# Editing a minibinder against a DUF1330 protein

The target is a DUF1330 domain-containing protein from Methylorubrum extorquens.

Target sequence: MAKGFWIVRVDVSDAEAYKAYAAANGAAFARFGGRFLVRGGAFEAVAGQARARNVIVEFPSYDDALACWNSDLYQSARALQKGGAEADILVIEGYDGPQPVVSEPSPMPGTASE

Starting binder, 64 residues in three helices: SNNPSRRELMIEFIEVLGREFQEARRAGDTEWAAQIEAQLIALLRKYGKDDPVINAMLKEWLAQ

Co-folded model of the target and the binder:
Amino acid sequence: MAKGFWIVRVDVSDAEAYKAYAAANGAAFARFGGRFLVRGGAFEAVAGQARARNVIVEFPSYDDALACWNSDLYQSARALQKGGAEADILVIEGYDGPQPVVSEPSPMPGTASE
Amino acid sequence: SNNPSRRELMIEFIEVLGREFQEARRAGDTEWAAQIEAQLIALLRKYGKDDPVINAMLKEWLAQ
Repeated sequence: MAKGFWIVRVDVSDAEAYKAYAAANGAAFARFGGRFLVRGGAFEAVAGQARARNVIVEFPSYDDALACWNSDLYQSARALQKGGAEADILVIEGYDGPQPVVSEPSPMPGTASE
Repeated sequence: SNNPSRRELMIEFIEVLGREFQEARRAGDTEWAAQIEAQLIALLRKYGKDDPVINAMLKEWLAQ
């Protein structure tokens, strides 16, 4: 089963409110198996615009990730930072398919680069 | 206007967490109940000294 993820990009305008939210959100992540892969780490905006803080949370499945977002546990914690942060958040399904590999050159001509 | 204060939002969060604690114990989910208990204790340490209502709420949930 593919993992589920939150990709969170956030600008914090009220650090005290956000700290309260961050202290509260652990129950929801624990309930739904959320695991931080990225938590406000150093970054470079190598193309386009980035928000100041970036977070990735992994869940056992897309359904778990979505259930966490919709839960009273998470939403009551998130309310603590209301008006103190602006975020772009998505819940997204992971990829379990094959990874890109270097293969032997094909004799077939003419595929477009991606 | 009609927006609840930070304190009211914390009280609401504590109520949600407390109901989750009660449900975990009633269902016999001892591991989940222990995780919630740890968070209730952490909130008591962080907010309980400075807010008597929050202190009383957290102690009441922890005593059940």

The site spans two helical stretches of the target, Glu16 to Arg31 and Asp72 to Leu80, plus Asp14 in a loop. All structures and outcomes here come from prediction, and no affinity is measured. Each trial edits the template, the best design so far, and is compared with it.

## Trial 1: E12R

Binder Glu12, in helix 1, has no stable contact with the target. Does reversing its charge matter?

The variant is predicted to bind better and becomes the template. Arg12 makes no lasting contact either, while binder Trp32 loses target Leu73 and binder Gln39 loses a hydrogen bond to target Ala27. The contacts do not explain the gain.

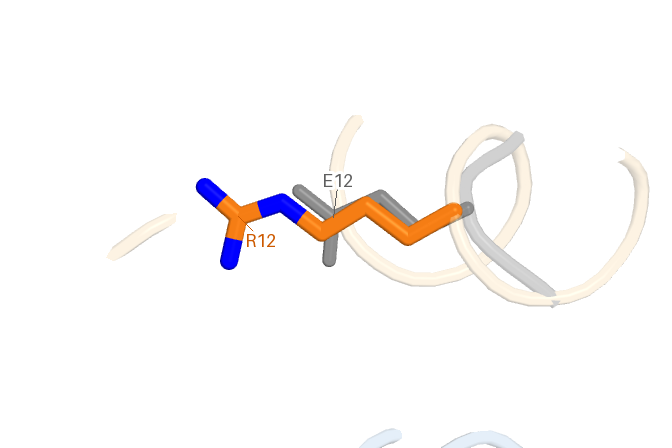
E12R, with the old side chain gray and the new one orange; target residues, blue in these close-ups, are too distant to appear. Each close-up shows one of several predicted models, with close polar atoms joined by dashes; the text counts only contacts that most of the models share.

## Trial 2: L40M

Binder Leu40, in helix 2, does not engage the target. What does a more flexible methionine do?

It scores level with the template and is dropped. Met40 also stays off the target, so this conservative swap probably leaves the interface undisturbed.

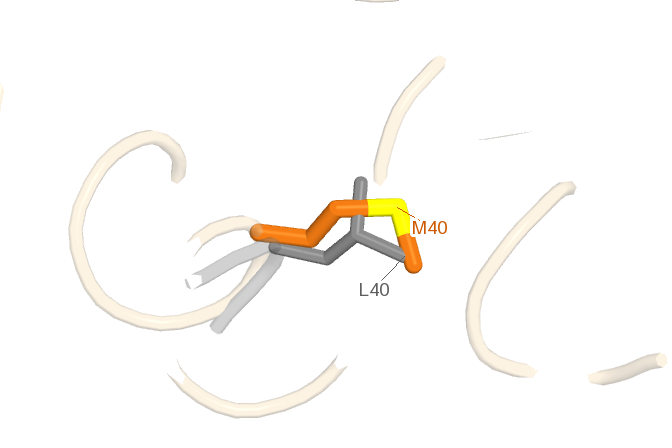
L40M, with no target residue close enough to draw.

## Trial 3: M10F, F13Y, W32K, Y47I

In binder helix 1, Met10 touches target Leu80, and Phe13 lies against Ala24, Ser76 and Ala77. In helix 2, Trp32 covers target Ala27, Ala30 and Arg31, while Tyr47 grazes Ala20. How does replacing all four fare?

The variant scores far below the template and has no reliable placement. Tyr13 may push a hydroxyl into a largely nonpolar patch, and Lys32 may repel target Arg31, but neither edit is isolated.

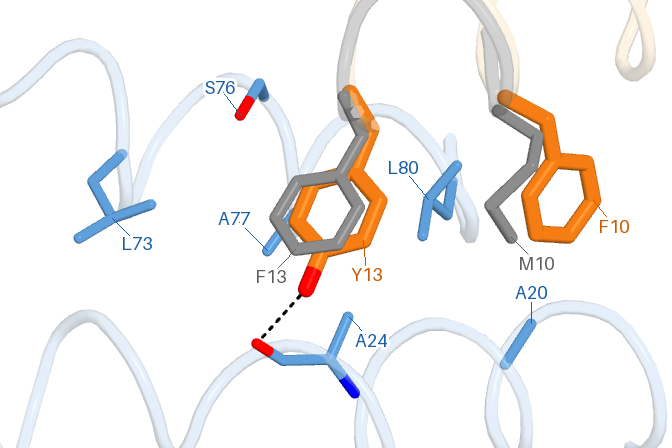
F13Y and M10F near target Ala20, Ala24, Leu73, Ser76, Ala77 and Leu80.

## Trial 4: R6V, L9V, F13I, Q39E

Binder Arg6 forms a salt bridge with target Asp14. Binder Leu9 meets target Ala79, Phe13 occupies the Ala24–Ser76–Ala77 patch, and Gln39 touches Ala27. What follows from three β-branched residues and an acid?

Binding is predicted to be much worse, and the model cannot settle on a pose. Valine cannot keep the salt bridge, and the smaller side chains likely cover less of the target, though the blame cannot be divided.

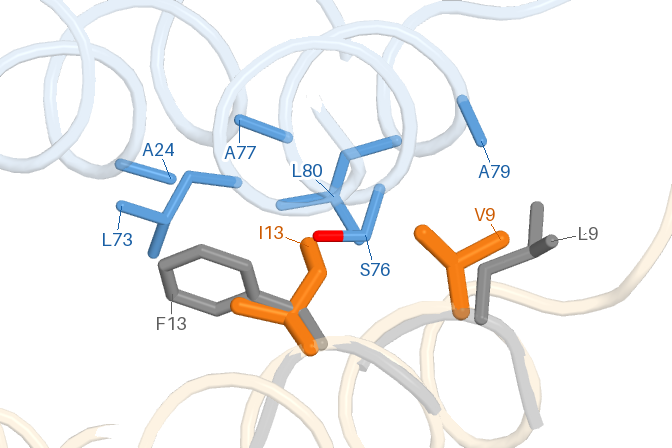
F13I and L9V laid onto the template's pose, near target Ala24, Ser76, Ala77, Ala79 and Leu80.

## Trial 5: M10V, W32R, Q39G, L44H

Binder Met10 contacts target Leu80, Trp32 spans Ala27, Ala30 and Arg31, and Gln39 meets Ala27. Binder Leu44 holds no contact. Where does this set rank?

It underperforms heavily in silico. Val10 only brushes target Leu80, Gly39 touches nothing steadily, and Arg32 gives up both alanines while sitting beside the like charge of target Arg31. Binder Arg6 trades its salt bridge for a backbone hydrogen bond to target Leu80. Lost packing and repulsion plausibly add up.

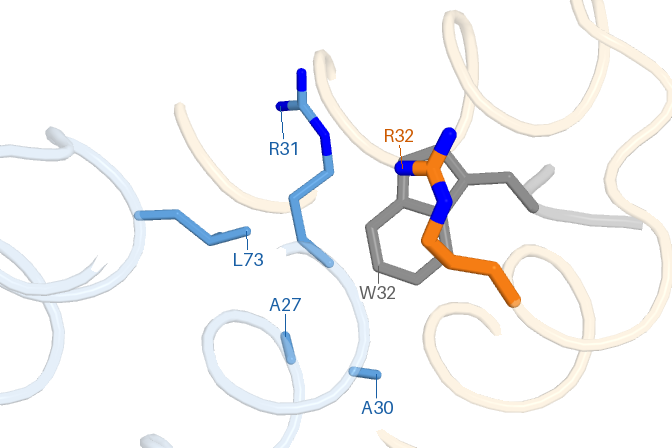
W32R near target Ala27, Ala30, Arg31 and Leu73.

## Trial 6: E60G

Binder Glu60, in helix 3, makes no steady contact. Does removing its side chain register?

Predicted binding is about the same, and the template stays. Gly60 is equally uninvolved. Glycine can destabilize a helix, but so near the chain's end it may cost little.

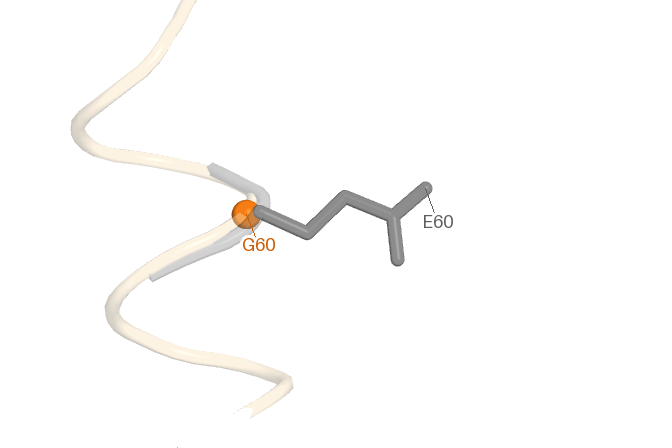
E60G, with no target residue in drawing range.

## Trial 7: F13Y, E20R, Q39E, Y47P

Binder Glu20 pairs with target Arg31 and touches Leu73. Binder Phe13 sits on target Ala24, Ser76 and Ala77, Gln39 on Ala27, and Tyr47 lightly on Ala20. What do these four substitutions bring?

They are expected to reduce affinity sharply, and the binder docks differently. Tyr13 now meets target Ala67 and Asn70, Arg20 reaches Phe32 and Asp64, and Glu39 lies by the like-charged Asp72. Pro47 has no partner. Arg20 would face repulsion from target Arg31 in the old pose, one possible reason for the move.

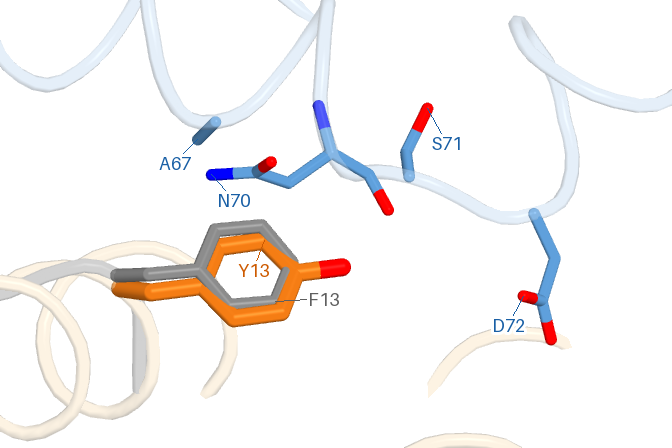
F13Y, with the old binder laid onto the new pose, near target Ala67, Asn70, Ser71 and Asp72.

## Trial 8: V16F, L17F, E20K, I36Q

Binder Val16 nestles against target Asp72, Leu73 and Ser76, and Glu20 meets Arg31 and Leu73. Binder Leu17 skims target Ala27 and Leu73, and Ile36 skims Ala27. How do two added rings and two polar substitutions perform?

The design falls far below the template in score, with no trustworthy pose. The rings may crowd target Leu73, and Lys20 would turn attraction to Arg31 into repulsion.

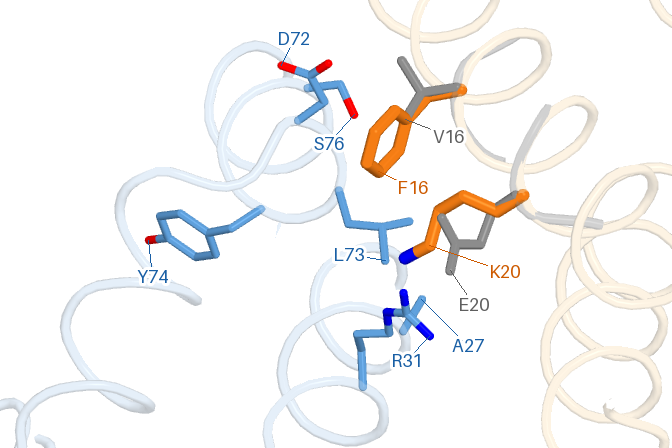
V16F and E20K laid onto the template's pose, near target Ala27, Arg31, Asp72, Leu73 and Ser76.

## Trial 9: Q22R, Q39F, M57V

Binder Gln39 rests on target Ala27, while binder Gln22 and Met57 have no regular partners. What happens with a ring at 39 and two edits outside the contact surface?

The variant outperforms the template in silico, and all three edits carry forward. Phe39 spreads over target Ala24, Gly26 and Ala27, although binder Glu20 loses its salt bridge. Arg22 and Val57 stay clear. Glycine and alanine leave room for a flat ring, making Phe39 the likeliest contributor, though it is not added alone.

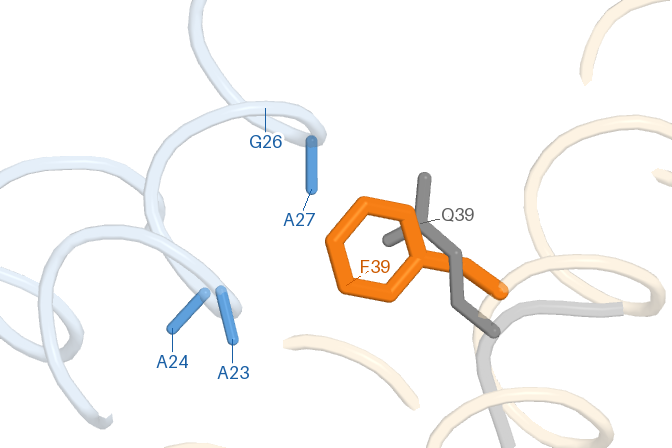
Q39F near target Ala23, Ala24, Gly26 and Ala27.

## Trial 10: E31K

Binder Glu31, in helix 2, has no persistent target contact. Does a positive charge change anything?

The two designs score alike, so the template is kept. Lys31 finds no partner. Binder Arg6 picks up target Ala17 and Trp32 regains Leu73, with no evident benefit.

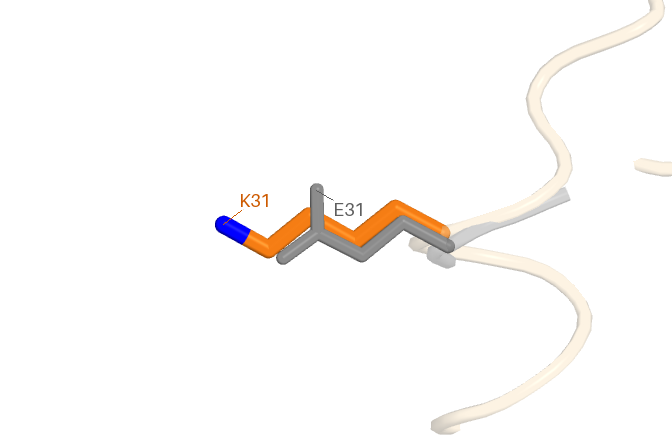
E31K, with no target residue near enough to show.

## Trial 11: A38R

Binder Ala38 neighbors Phe39 but does not engage the target. What does a long, charged side chain do here?

Expected affinity hardly moves, and the edit is left behind. Arg38 forms no stable contact and presumably points into solvent.

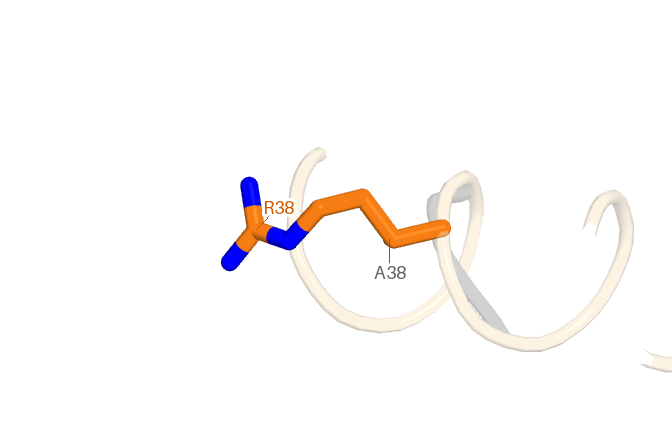
A38R, with no target residue close enough to draw.

## Trial 12: E31K, I36A, K46E, E60G

Binder Lys46, in helix 2, leans on target Ala23. Binder Glu31, Ile36 and Glu60 make no steady contacts in this template. How does the combination compare?

It is expected to enhance affinity and becomes the template. Glu46 forms a salt bridge with target Lys19, while the other three new residues stay uninvolved. Binder Arg6, Phe13 and Leu17 gain target Ala17, Leu73 and Ala27 respectively, as Val16 loses Ser76 and Phe39 loses Ala24.

E31K and E60G are each neutral alone on earlier templates. That points toward the new charge pair, or repacking around the smaller Ala36, without separating the two.

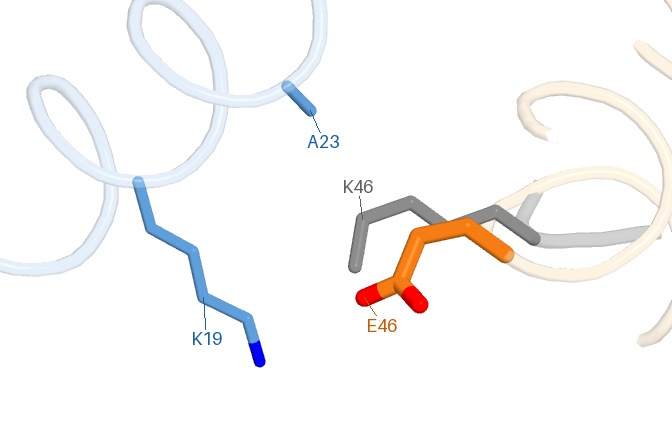
K46E near target Lys19 and Ala23.

## Trial 13: F39E

Binder Phe39 now covers target Gly26, Ala27 and Ala30. What is the effect of glutamate in its place?

The variant is predicted to bind worse. Glu39 keeps only target Ala27, though binder Arg6 adds a contact with target Glu16. This single edit supports the ring's value: the patch probably rewards broad nonpolar cover and offers a carboxylate no partner.

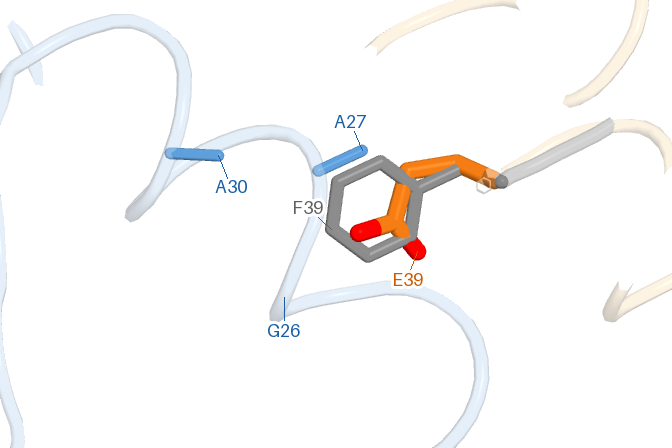
F39E near target Gly26, Ala27 and Ala30.

## Trial 14: R6Q, F13L, L17P

Binder Arg6 meets target Asp14 and Ala17, Phe13 touches Ala24, Leu73, Ser76 and Ala77, and Leu17 joins Ala27 and Leu73. How does helix 1 respond to these edits?

The variant scores far below the template and adopts another pose. Gln6 and Pro17 lose their contacts, and Leu13 reaches only target Ala24 and Ala27. Proline likely distorts the helix, compounding the loss of a charge and a ring.

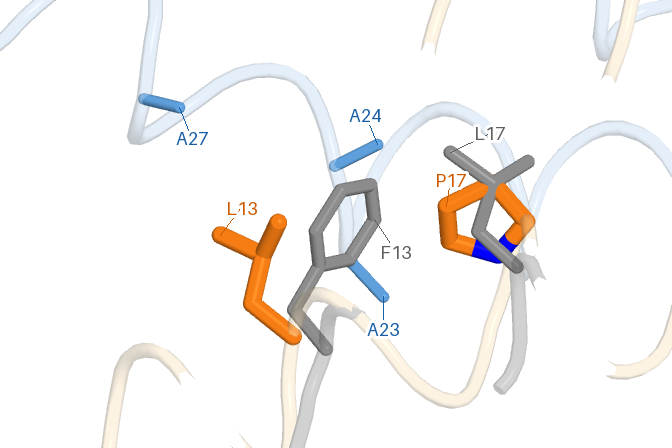
F13L and L17P, with the old binder laid onto the new pose, near target Ala23, Ala24 and Ala27.

## Trial 15: Q35E

Binder Gln35, in helix 2, just brushes target Ala30. Does making it acidic matter?

The prediction is essentially unchanged, as is the template. Glu35 makes the same glancing contact, probably remaining exposed enough to keep its charge hydrated.

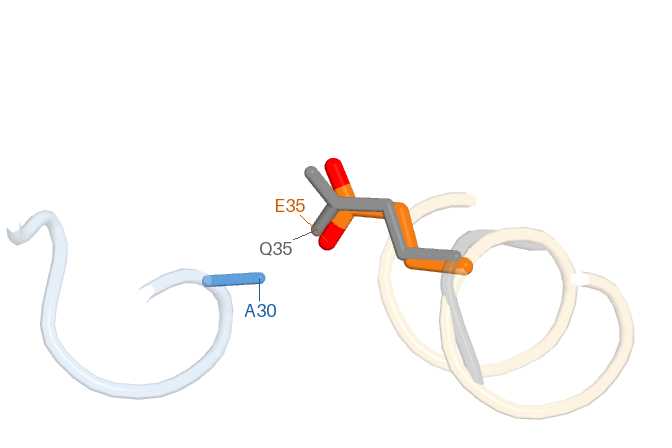
Q35E beside target Ala30.

## Trial 16: L9N

Binder Leu9 lies against target Ala79 and Leu80. How does a polar residue of similar size fare?

It ties with the template in silico and is not kept. Asn9 hydrogen-bonds to the backbone of target Ala79, while binder Tyr47 loses Ala23. The new bond may offset the lost packing.

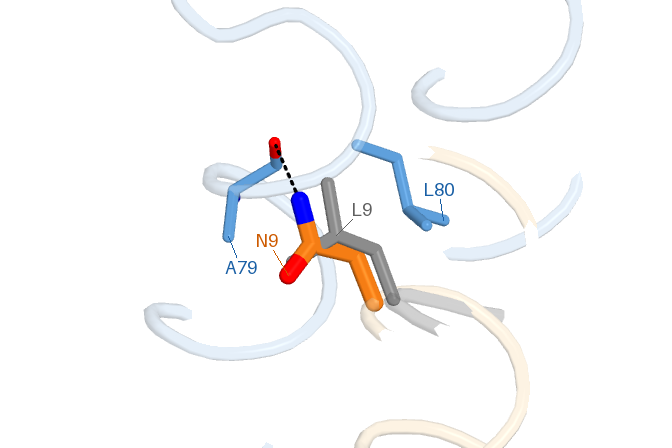
L9N near target Ala79 and Leu80.

## Trial 17: L17W, Q35Y, Y47D

Binder Leu17 contacts target Ala27 and Leu73, Gln35 grazes Ala30, and Tyr47 rests on Ala23. What comes of two larger residues and one acid?

Predicted binding is far worse, and no dependable pose emerges. Tryptophan may be too bulky between the target's helices, and aspartate would cover Ala23 poorly, but the effects are confounded.

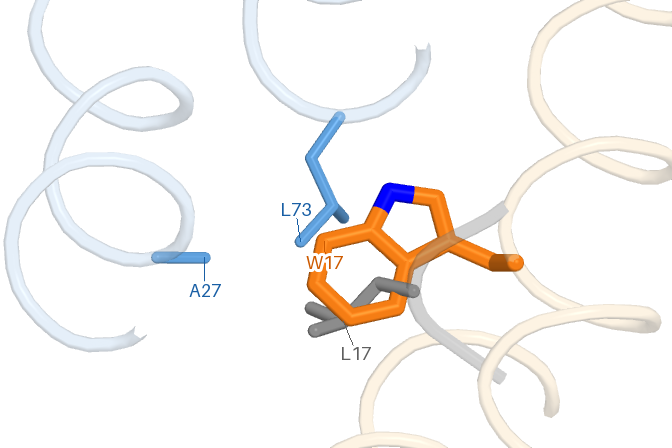
L17W near target Ala27 and Leu73.

## Trial 18: F13L, V16K, E20P

Binder Phe13 touches target Ala24, Leu73, Ser76 and Ala77, and Val16 meets Asp72 and Leu73. Binder Glu20 again pairs with target Arg31. What results from changing three successive turns of helix 1?

The variant underperforms by a wide margin in silico and cannot be placed with confidence. Whatever Lys16 might gain from target Asp72, the missing ring and a proline that breaks both helix and salt bridge plausibly outweigh it.

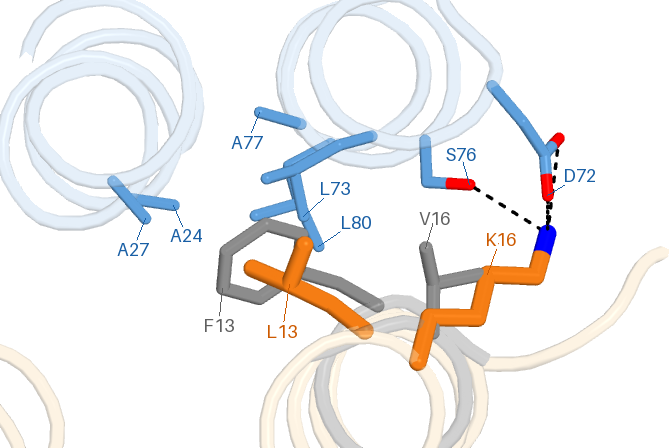
F13L and V16K near target Ala24, Ala27, Asp72, Leu73, Ser76, Ala77 and Leu80.

## The final design

The best design comes from trial 12 and carries E12R, Q22R, E31K, I36A, Q39F, K46E, M57V and E60G. It is predicted to bind far better than the start, with a confidently modelled interface.

Final sequence: SNNPSRRELMIRFIEVLGREFREARRAGDTKWAAQAEAFLIALLREYGKDDPVINAVLKGWLAQ

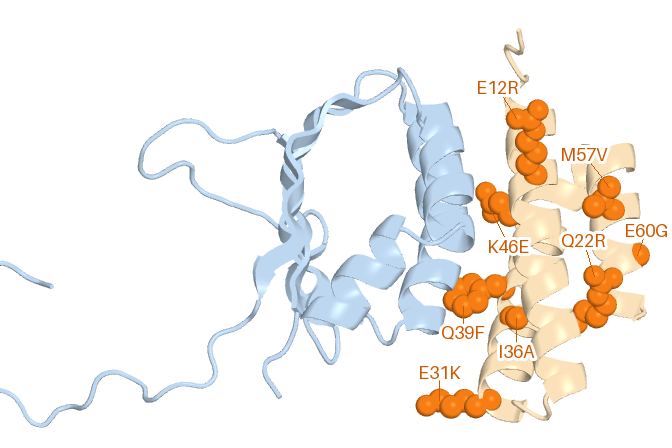
The final complex, with the target pale blue, the binder pale orange and side chains that differ from the start as orange spheres.

## What this target wants

The predictions favor broad nonpolar side chains over the target's alanine-rich helices. Binder Phe13 covers target Ala24, Leu73, Ser76 and Ala77, Phe39 covers Gly26, Ala27 and Ala30, and Trp32 covers Ala30, Arg31 and Leu73. Only Phe39 is supported by a single edit; Phe13 and Trp32 are replaced only in groups, all scoring far lower.

Around these rings, the modelled interface uses aliphatic binder residues: Val16 and Leu17 at target Leu73, Met10 at Leu80, and Leu43, alongside Tyr47, at Ala23. Binder position 9 accepts leucine or a hydrogen-bonding asparagine.

At the rim, the predictions favor complementary charges: binder Arg6 with target Asp14, binder Glu20 and Asp29 with target Arg31, and binder Glu46 with target Lys19.

They disfavor an acid at binder position 39 and, on evidence from grouped edits, positive charges at 20 or 32, large rings at 16 or 17, and proline in the contacting helices. Single edits outside the interface mostly leave predicted binding unchanged, with E12R the unexplained exception.